# Fitting a nanobody to the BclA C-terminal domain

A threonine sits where a loop runs into a strand, offering a hydroxyl for hydrogen bonds and a methyl group for packing. It belongs to our target, a BclA C-terminal domain-containing protein from Bacillaceae.

Target sequence: MKNDMSKKLSSFSKSNDENNDPSGNPVSQHELNNQGFLGPIGPVGINAPALAYGAVYGSSAAVVVTAGTLVDFTSSGPSLNIAADLLANTLTVATSGIYTIHYNINLALSVISTLLSASNRIIEVALNINGTEDPASISTYSITNISGVAAALAQAGTVSRSMLRSLNSNDVVTLGFRSTSIGPGTATYTSPSLVITRIE

Starting nanobody: QVQLQESGGGLVQAGGSLRLSCAASERSLSILSAGWYRQAPGKEREFVATIDPDRDTEYADSVKGRFTISRDNAKNTVYLQMNSLKPEDTAVYYCAADFVVRGILEIYWGQGTQVTVSS

That threonine is target Thr186, numbering each chain sequentially rather than by an antibody scheme. Every mutation below is in the nanobody binder. Structures and binding changes alike are computed, with nothing measured in a lab.

## Step 1: Tryptophan in place of Thr57, valine in place of Ala96

Thr57 in CDR2 has no lasting target contact, and Ala96 in CDR3 grazes target Ile112. What does enlarging both do?

Prediction: The pair is computed to be favorable and is carried forward. Val96 packs against target Ile112, Trp57 finds no steady partner, and binder Tyr37 leaves target Ala150. Added hydrophobic packing may help, but neither mutation is tested alone.

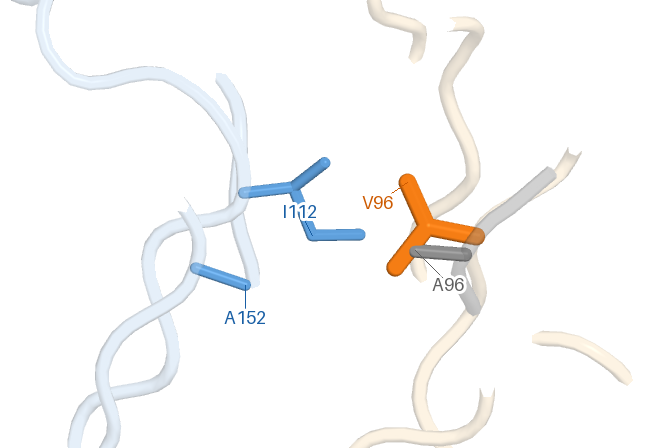
Valine (orange) in place of Ala96 (gray), near target Ile112 and Ala152 (blue). Each close-up shows one of several predicted models, with close polar atoms joined by dashes; the text goes by what most predictions agree on, which may be fewer bonds.

## Step 2: Tryptophan in place of Thr50

Thr50 in CDR2 only brushes target Ile112 and Ser113. How does a large aromatic ring fare?

Prediction: Predicted binding is essentially unchanged, so Thr50 stays. The ring rests on target Ile112 and Pro184, while binder Tyr37 and Phe47 swap contacts and Val96 loses its packing. Gains and losses plausibly cancel.

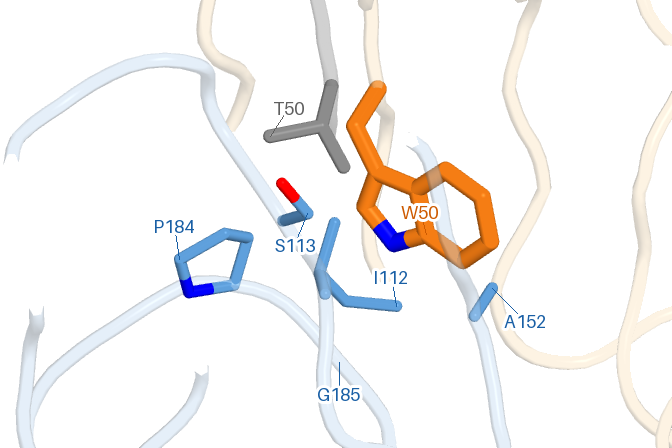
Tryptophan in place of Thr50, with target Ile112, Ser113 and Pro184.

## Step 3: Threonine in place of Ser33

Ser33 in CDR1 lies against target Gly185 and hydrogen-bonds to both it and Thr186. Does an extra methyl group matter?

Prediction: Predicted binding is improved, and Thr33 joins the best design so far. It preserves those hydrogen bonds and also reaches target Ile112, which probably suits its added nonpolar surface.

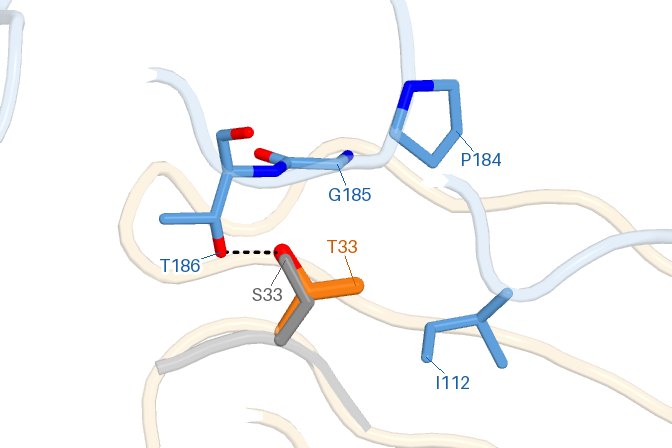
Threonine in place of Ser33, with target Ile112, Gly185 and Thr186.

## Step 4: Threonine in place of Glu58, asparagine in place of Asp98

Glu58 in CDR2 hydrogen-bonds to target Ser113, and Asp98 in CDR3 to target Ser110 and Thr186. What if both become neutral?

Prediction: This is computed to be strongly unfavorable, and both acids stay. The nanobody cannot be placed reliably. The target's hydroxyls may prefer carboxylate partners, though either mutation could be responsible.

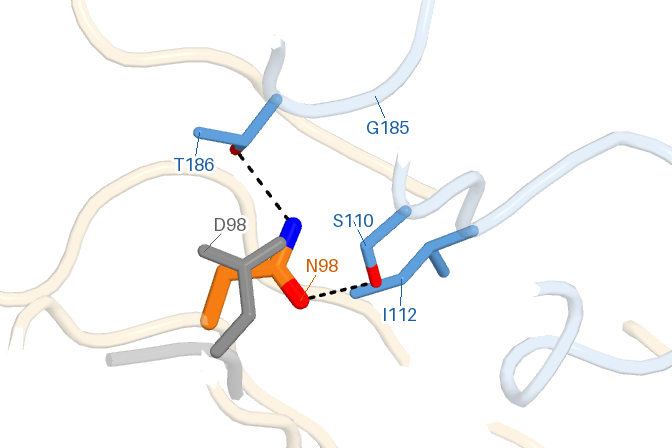
Asparagine in place of Asp98, with target Ser110 and Thr186.

## Step 5: Glycine in place of Thr33, leucine in place of Val100

Thr33 touches target Ile112, Gly185 and Thr186, while Val100 in CDR3 meets target Ala62. What comes of shrinking one and enlarging the other?

Prediction: Predicted binding is sharply reduced, and the pair is dropped. Leu100 still meets target Ala62, but Gly33 keeps only a backbone hydrogen bond to target Thr186. The missing threonine side chain is a likely cause, although this step does not isolate it.

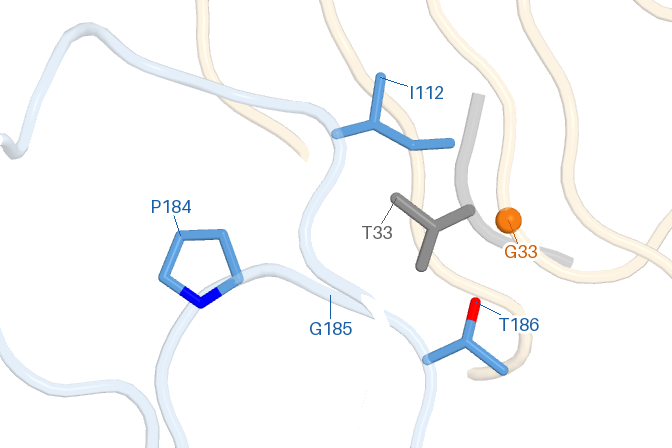
Glycine in place of Thr33, with target Ile112, Gly185 and Thr186.

## Step 6: Glutamate in place of Thr33

Thr33 combines packing with hydrogen bonds to target Gly185 and Thr186. How does a longer, charged side chain compare?

Prediction: The mutation is computed to be highly unfavorable, so threonine remains. Glu33 still contacts target Ile112 and Gly185 but loses the bonds to Thr186. It may be too long, or its charge may sit poorly near binder Asp98.

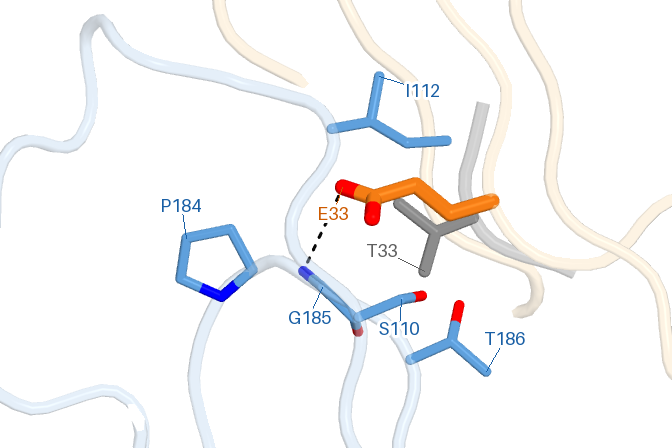
Glutamate in place of Thr33, with target Ile112, Gly185 and Thr186.

## Step 7: Phenylalanine in place of Tyr59

Tyr59 in CDR2 makes glancing contact with target Leu115. Does its hydroxyl matter?

Prediction: Predicted binding stays about level, and Tyr59 is retained. Phenylalanine makes the same faint contact, suggesting that the hydroxyl contributes little.

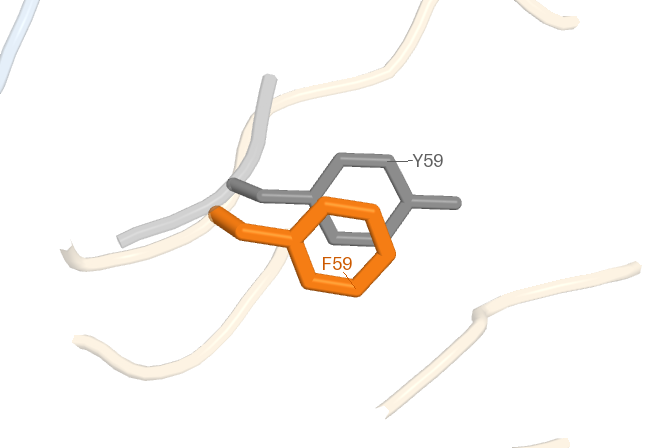
Phenylalanine in place of Tyr59, with no target residue close enough to draw.

## Step 8: Asparagine in place of Leu32

Leu32 in CDR1 leans on target Val64 and Thr186. What does a polar residue of similar size do?

Prediction: The swap is computed to be roughly neutral and is not kept. Asn32 holds on to target Thr186 but leaves Val64. Binder Tyr37 and Thr50 find new hydrogen bonds to the target backbone, Tyr37 giving up its old one, which may compensate.

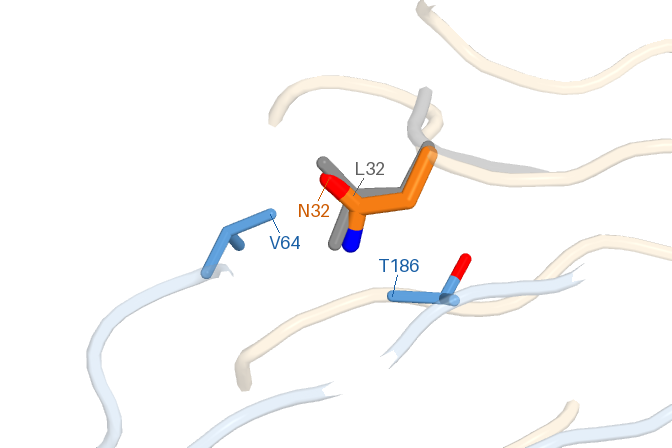
Asparagine in place of Leu32, with target Val64 and Thr186.

## Step 9: Valine in place of Leu32, isoleucine in place of Val96

Leu32 contacts target Val64 and Thr186, and Val96 contacts target Ile112. What happens when these hydrophobic residues change size?

Prediction: Predicted binding is greatly reduced, so neither is adopted. Ile96 keeps its partner, but Val32 only skims target Thr186, and binder Leu105 loses target Thr188. Valine may lack the reach of leucine or asparagine, though Ile96 could also contribute.

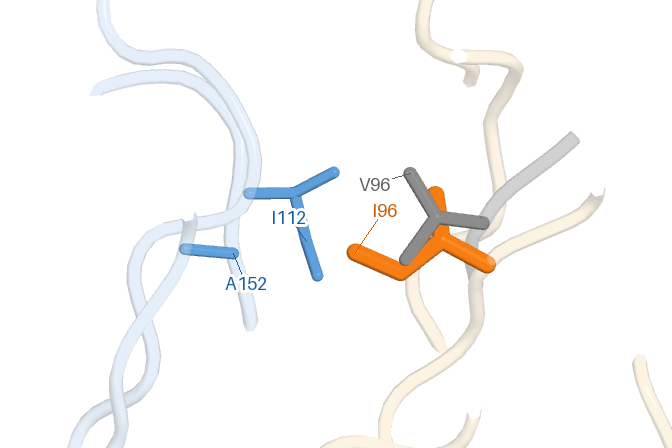
Isoleucine in place of Val96, with target Ile112 and Ala152.

## Step 10: Proline in place of both Ala34 and Ile104

Ala34 in CDR1 grazes target Ile112, and Ile104 in CDR3 has no stable target contact. How do the loops respond to prolines?

Prediction: The pair is computed to be favorable, giving a new best design so far. Pro104 packs against target Ala108, and its backbone accepts a hydrogen bond from target Thr188. Binder Trp109 gains target Ala152, while binder Thr33, Val96 and Asp98 each give up some contact. Proline restricts the backbone and may hold the loops in a suitable shape, but each mutation's share is unknown.

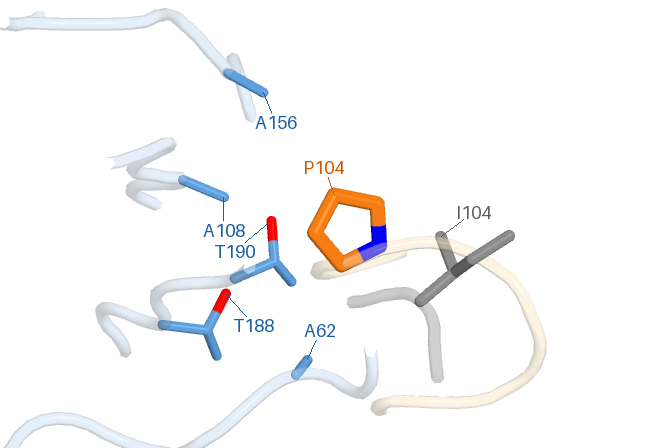
Proline in place of Ile104, with target Ala108 and Thr188.

## Step 11: Leucine in place of Thr33, aspartate in place of Glu58

Thr33 hydrogen-bonds to target Gly185 and Thr186, while Glu58 bonds to target Ser113 and lies against Leu115. How do a greasier residue and a shorter acid fare?

Prediction: Predicted binding is much reduced, and both are discarded. No dependable pose emerges. Leucine lacks a hydroxyl and aspartate may fall short of its partner, so either could be at fault.

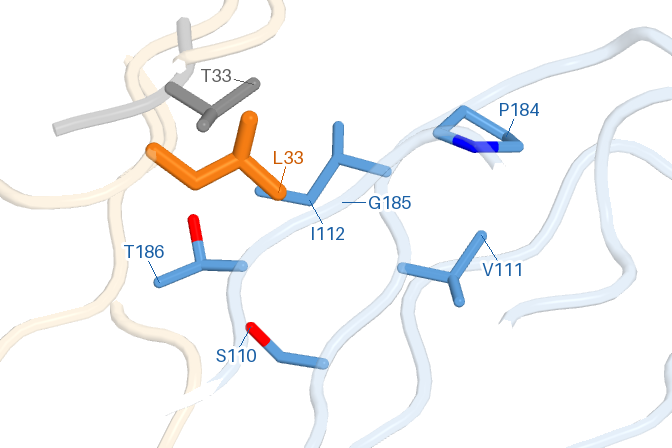
Leucine in place of Thr33, with target Ile112, Gly185 and Thr186.

## Step 12: Serine in place of Pro34, lysine in place of Arg55

Pro34 scarcely reaches target Ile112, and Arg55 in CDR2 has no regular target partner. Do such positions matter?

Prediction: Together the mutations are computed to be very unfavorable and are set aside. Neither new residue gains a contact. Some contacts appear elsewhere, but binder Pro104 loses target Ala108 and Thr188, and binder Trp109 loses target Ala152. Contacts at the mutated positions do not explain the drop, so the effect may be indirect, perhaps through loop shape.

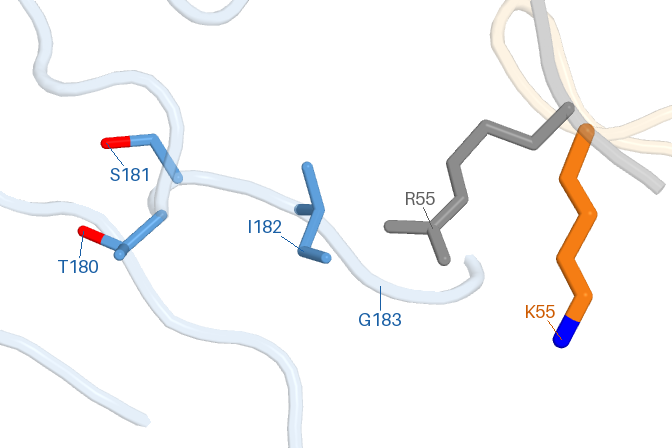
Lysine in place of Arg55, with target Thr180, Ser181, Ile182 and Gly183.

## Step 13: Methionine in place of Leu32

Leu32 still rests on target Val64 and Thr186. What does a longer, unbranched side chain do?

Prediction: Predicted binding is steeply reduced, so leucine stays. The pose is too uncertain for contacts to explain why. Since asparagine is tolerated and branches at the same carbon as leucine, shape may matter more than hydrophobicity.

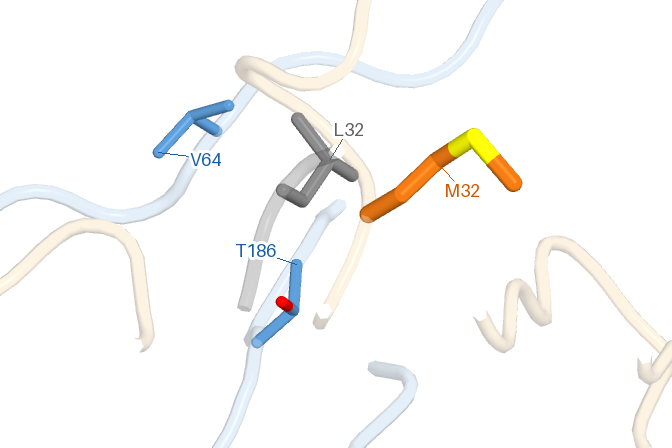
Methionine in place of Leu32, with target Val64 and Thr186.

## Step 14: Histidine in place of Thr33, leucine in place of Glu58

Thr33 sits among target Ile112, Gly185 and Thr186, and Glu58 meets target Ser113 and Leu115. Do a ring and a nonpolar chain suit these spots?

Prediction: The combination is computed to be strongly unfavorable and is left behind. There is no trustworthy pose to inspect. Histidine may crowd its site, and leucine cannot replace glutamate's hydrogen bond, but these effects cannot be separated.

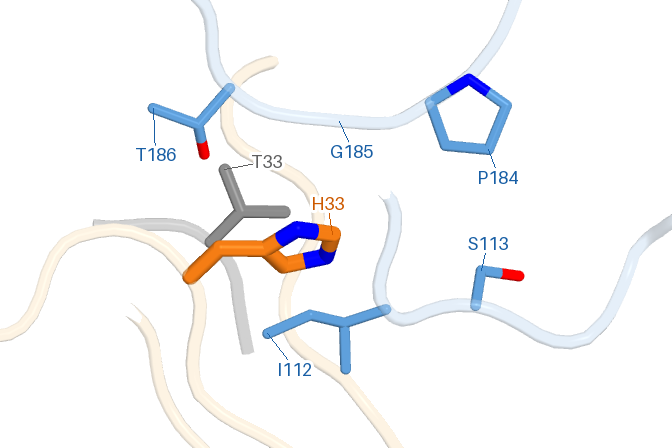
Histidine in place of Thr33, with target Ile112, Gly185 and Thr186.

## Step 15: Leucine in place of Asp52, arginine in place of Leu105

Asp52 in CDR2 touches target Pro184. Leu105 in CDR3 spreads across target Ala108, Leu109, Ser110, Ala154 and Thr186. What follows from removing one charge and adding another?

Prediction: Predicted binding is heavily reduced, and neither mutation is kept. The nanobody has no convincing placement. Burying arginine against uncharged strands is probably costly, though losing Asp52 may matter too.

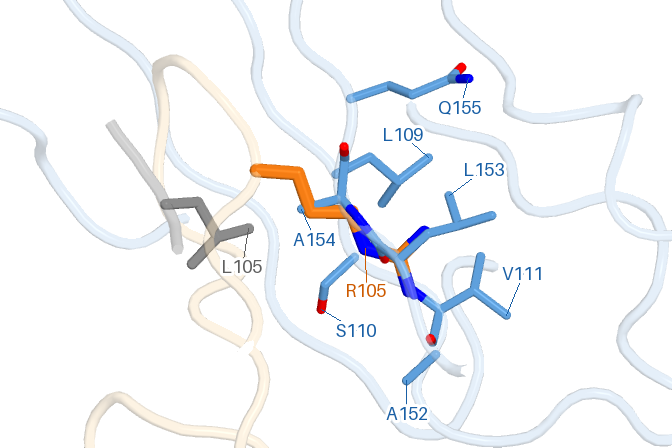
Arginine in place of Leu105, laid onto the earlier design's pose, with target Leu109, Ser110 and Ala154.

## The resulting design

The best design overall comes from step 10: QVQLQESGGGLVQAGGSLRLSCAASERSLSILTPGWYRQAPGKEREFVATIDPDRDWEYADSVKGRFTISRDNAKNTVYLQMNSLKPEDTAVYYCVADFVVRGPLEIYWGQGTQVTVSS

It carries threonine in place of Ser33, proline in place of Ala34 and Ile104, tryptophan in place of Thr57, and valine in place of Ala96. Predicted binding is greatly improved over the start, with moderate confidence in the modelled interface.

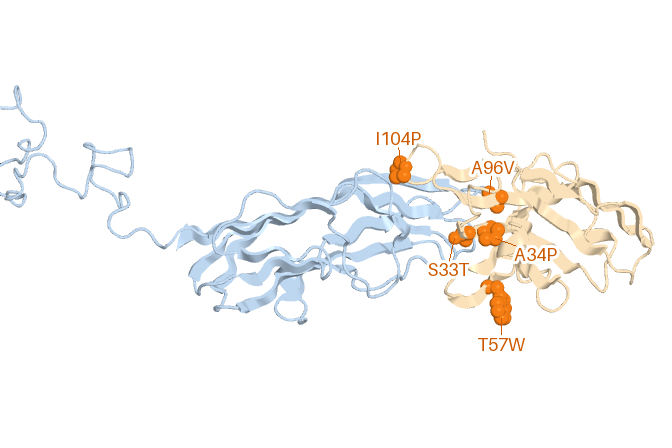
The final complex, with the target pale blue, the binder pale orange and the mutated side chains as orange spheres.

## What this target wants

The predictions favor compact polar groups around target Gly185, Thr186 and Ser110. Threonine at binder position 33 combines hydrogen bonding with packing against target Ile112, and every variant replacing it is computed to be much worse. Binder Asp98 and Glu58 pair with target hydroxyls and look worth keeping, although neither is mutated alone.

Around this polar center, the predictions favor nonpolar packing: binder Leu105 and Ile107 on the strands, Phe47 against the Ser113 and Leu115 stretch of the target loop, and a leucine-like shape at binder position 32. Prolines at binder positions 34 and 104 are favored as a pair.

They argue against glutamate at position 33 and methionine at 32. Paired mutations also caution against glycine or bulky residues at 33, valine at 32, arginine at 105, and replacing the acids at 58 and 98.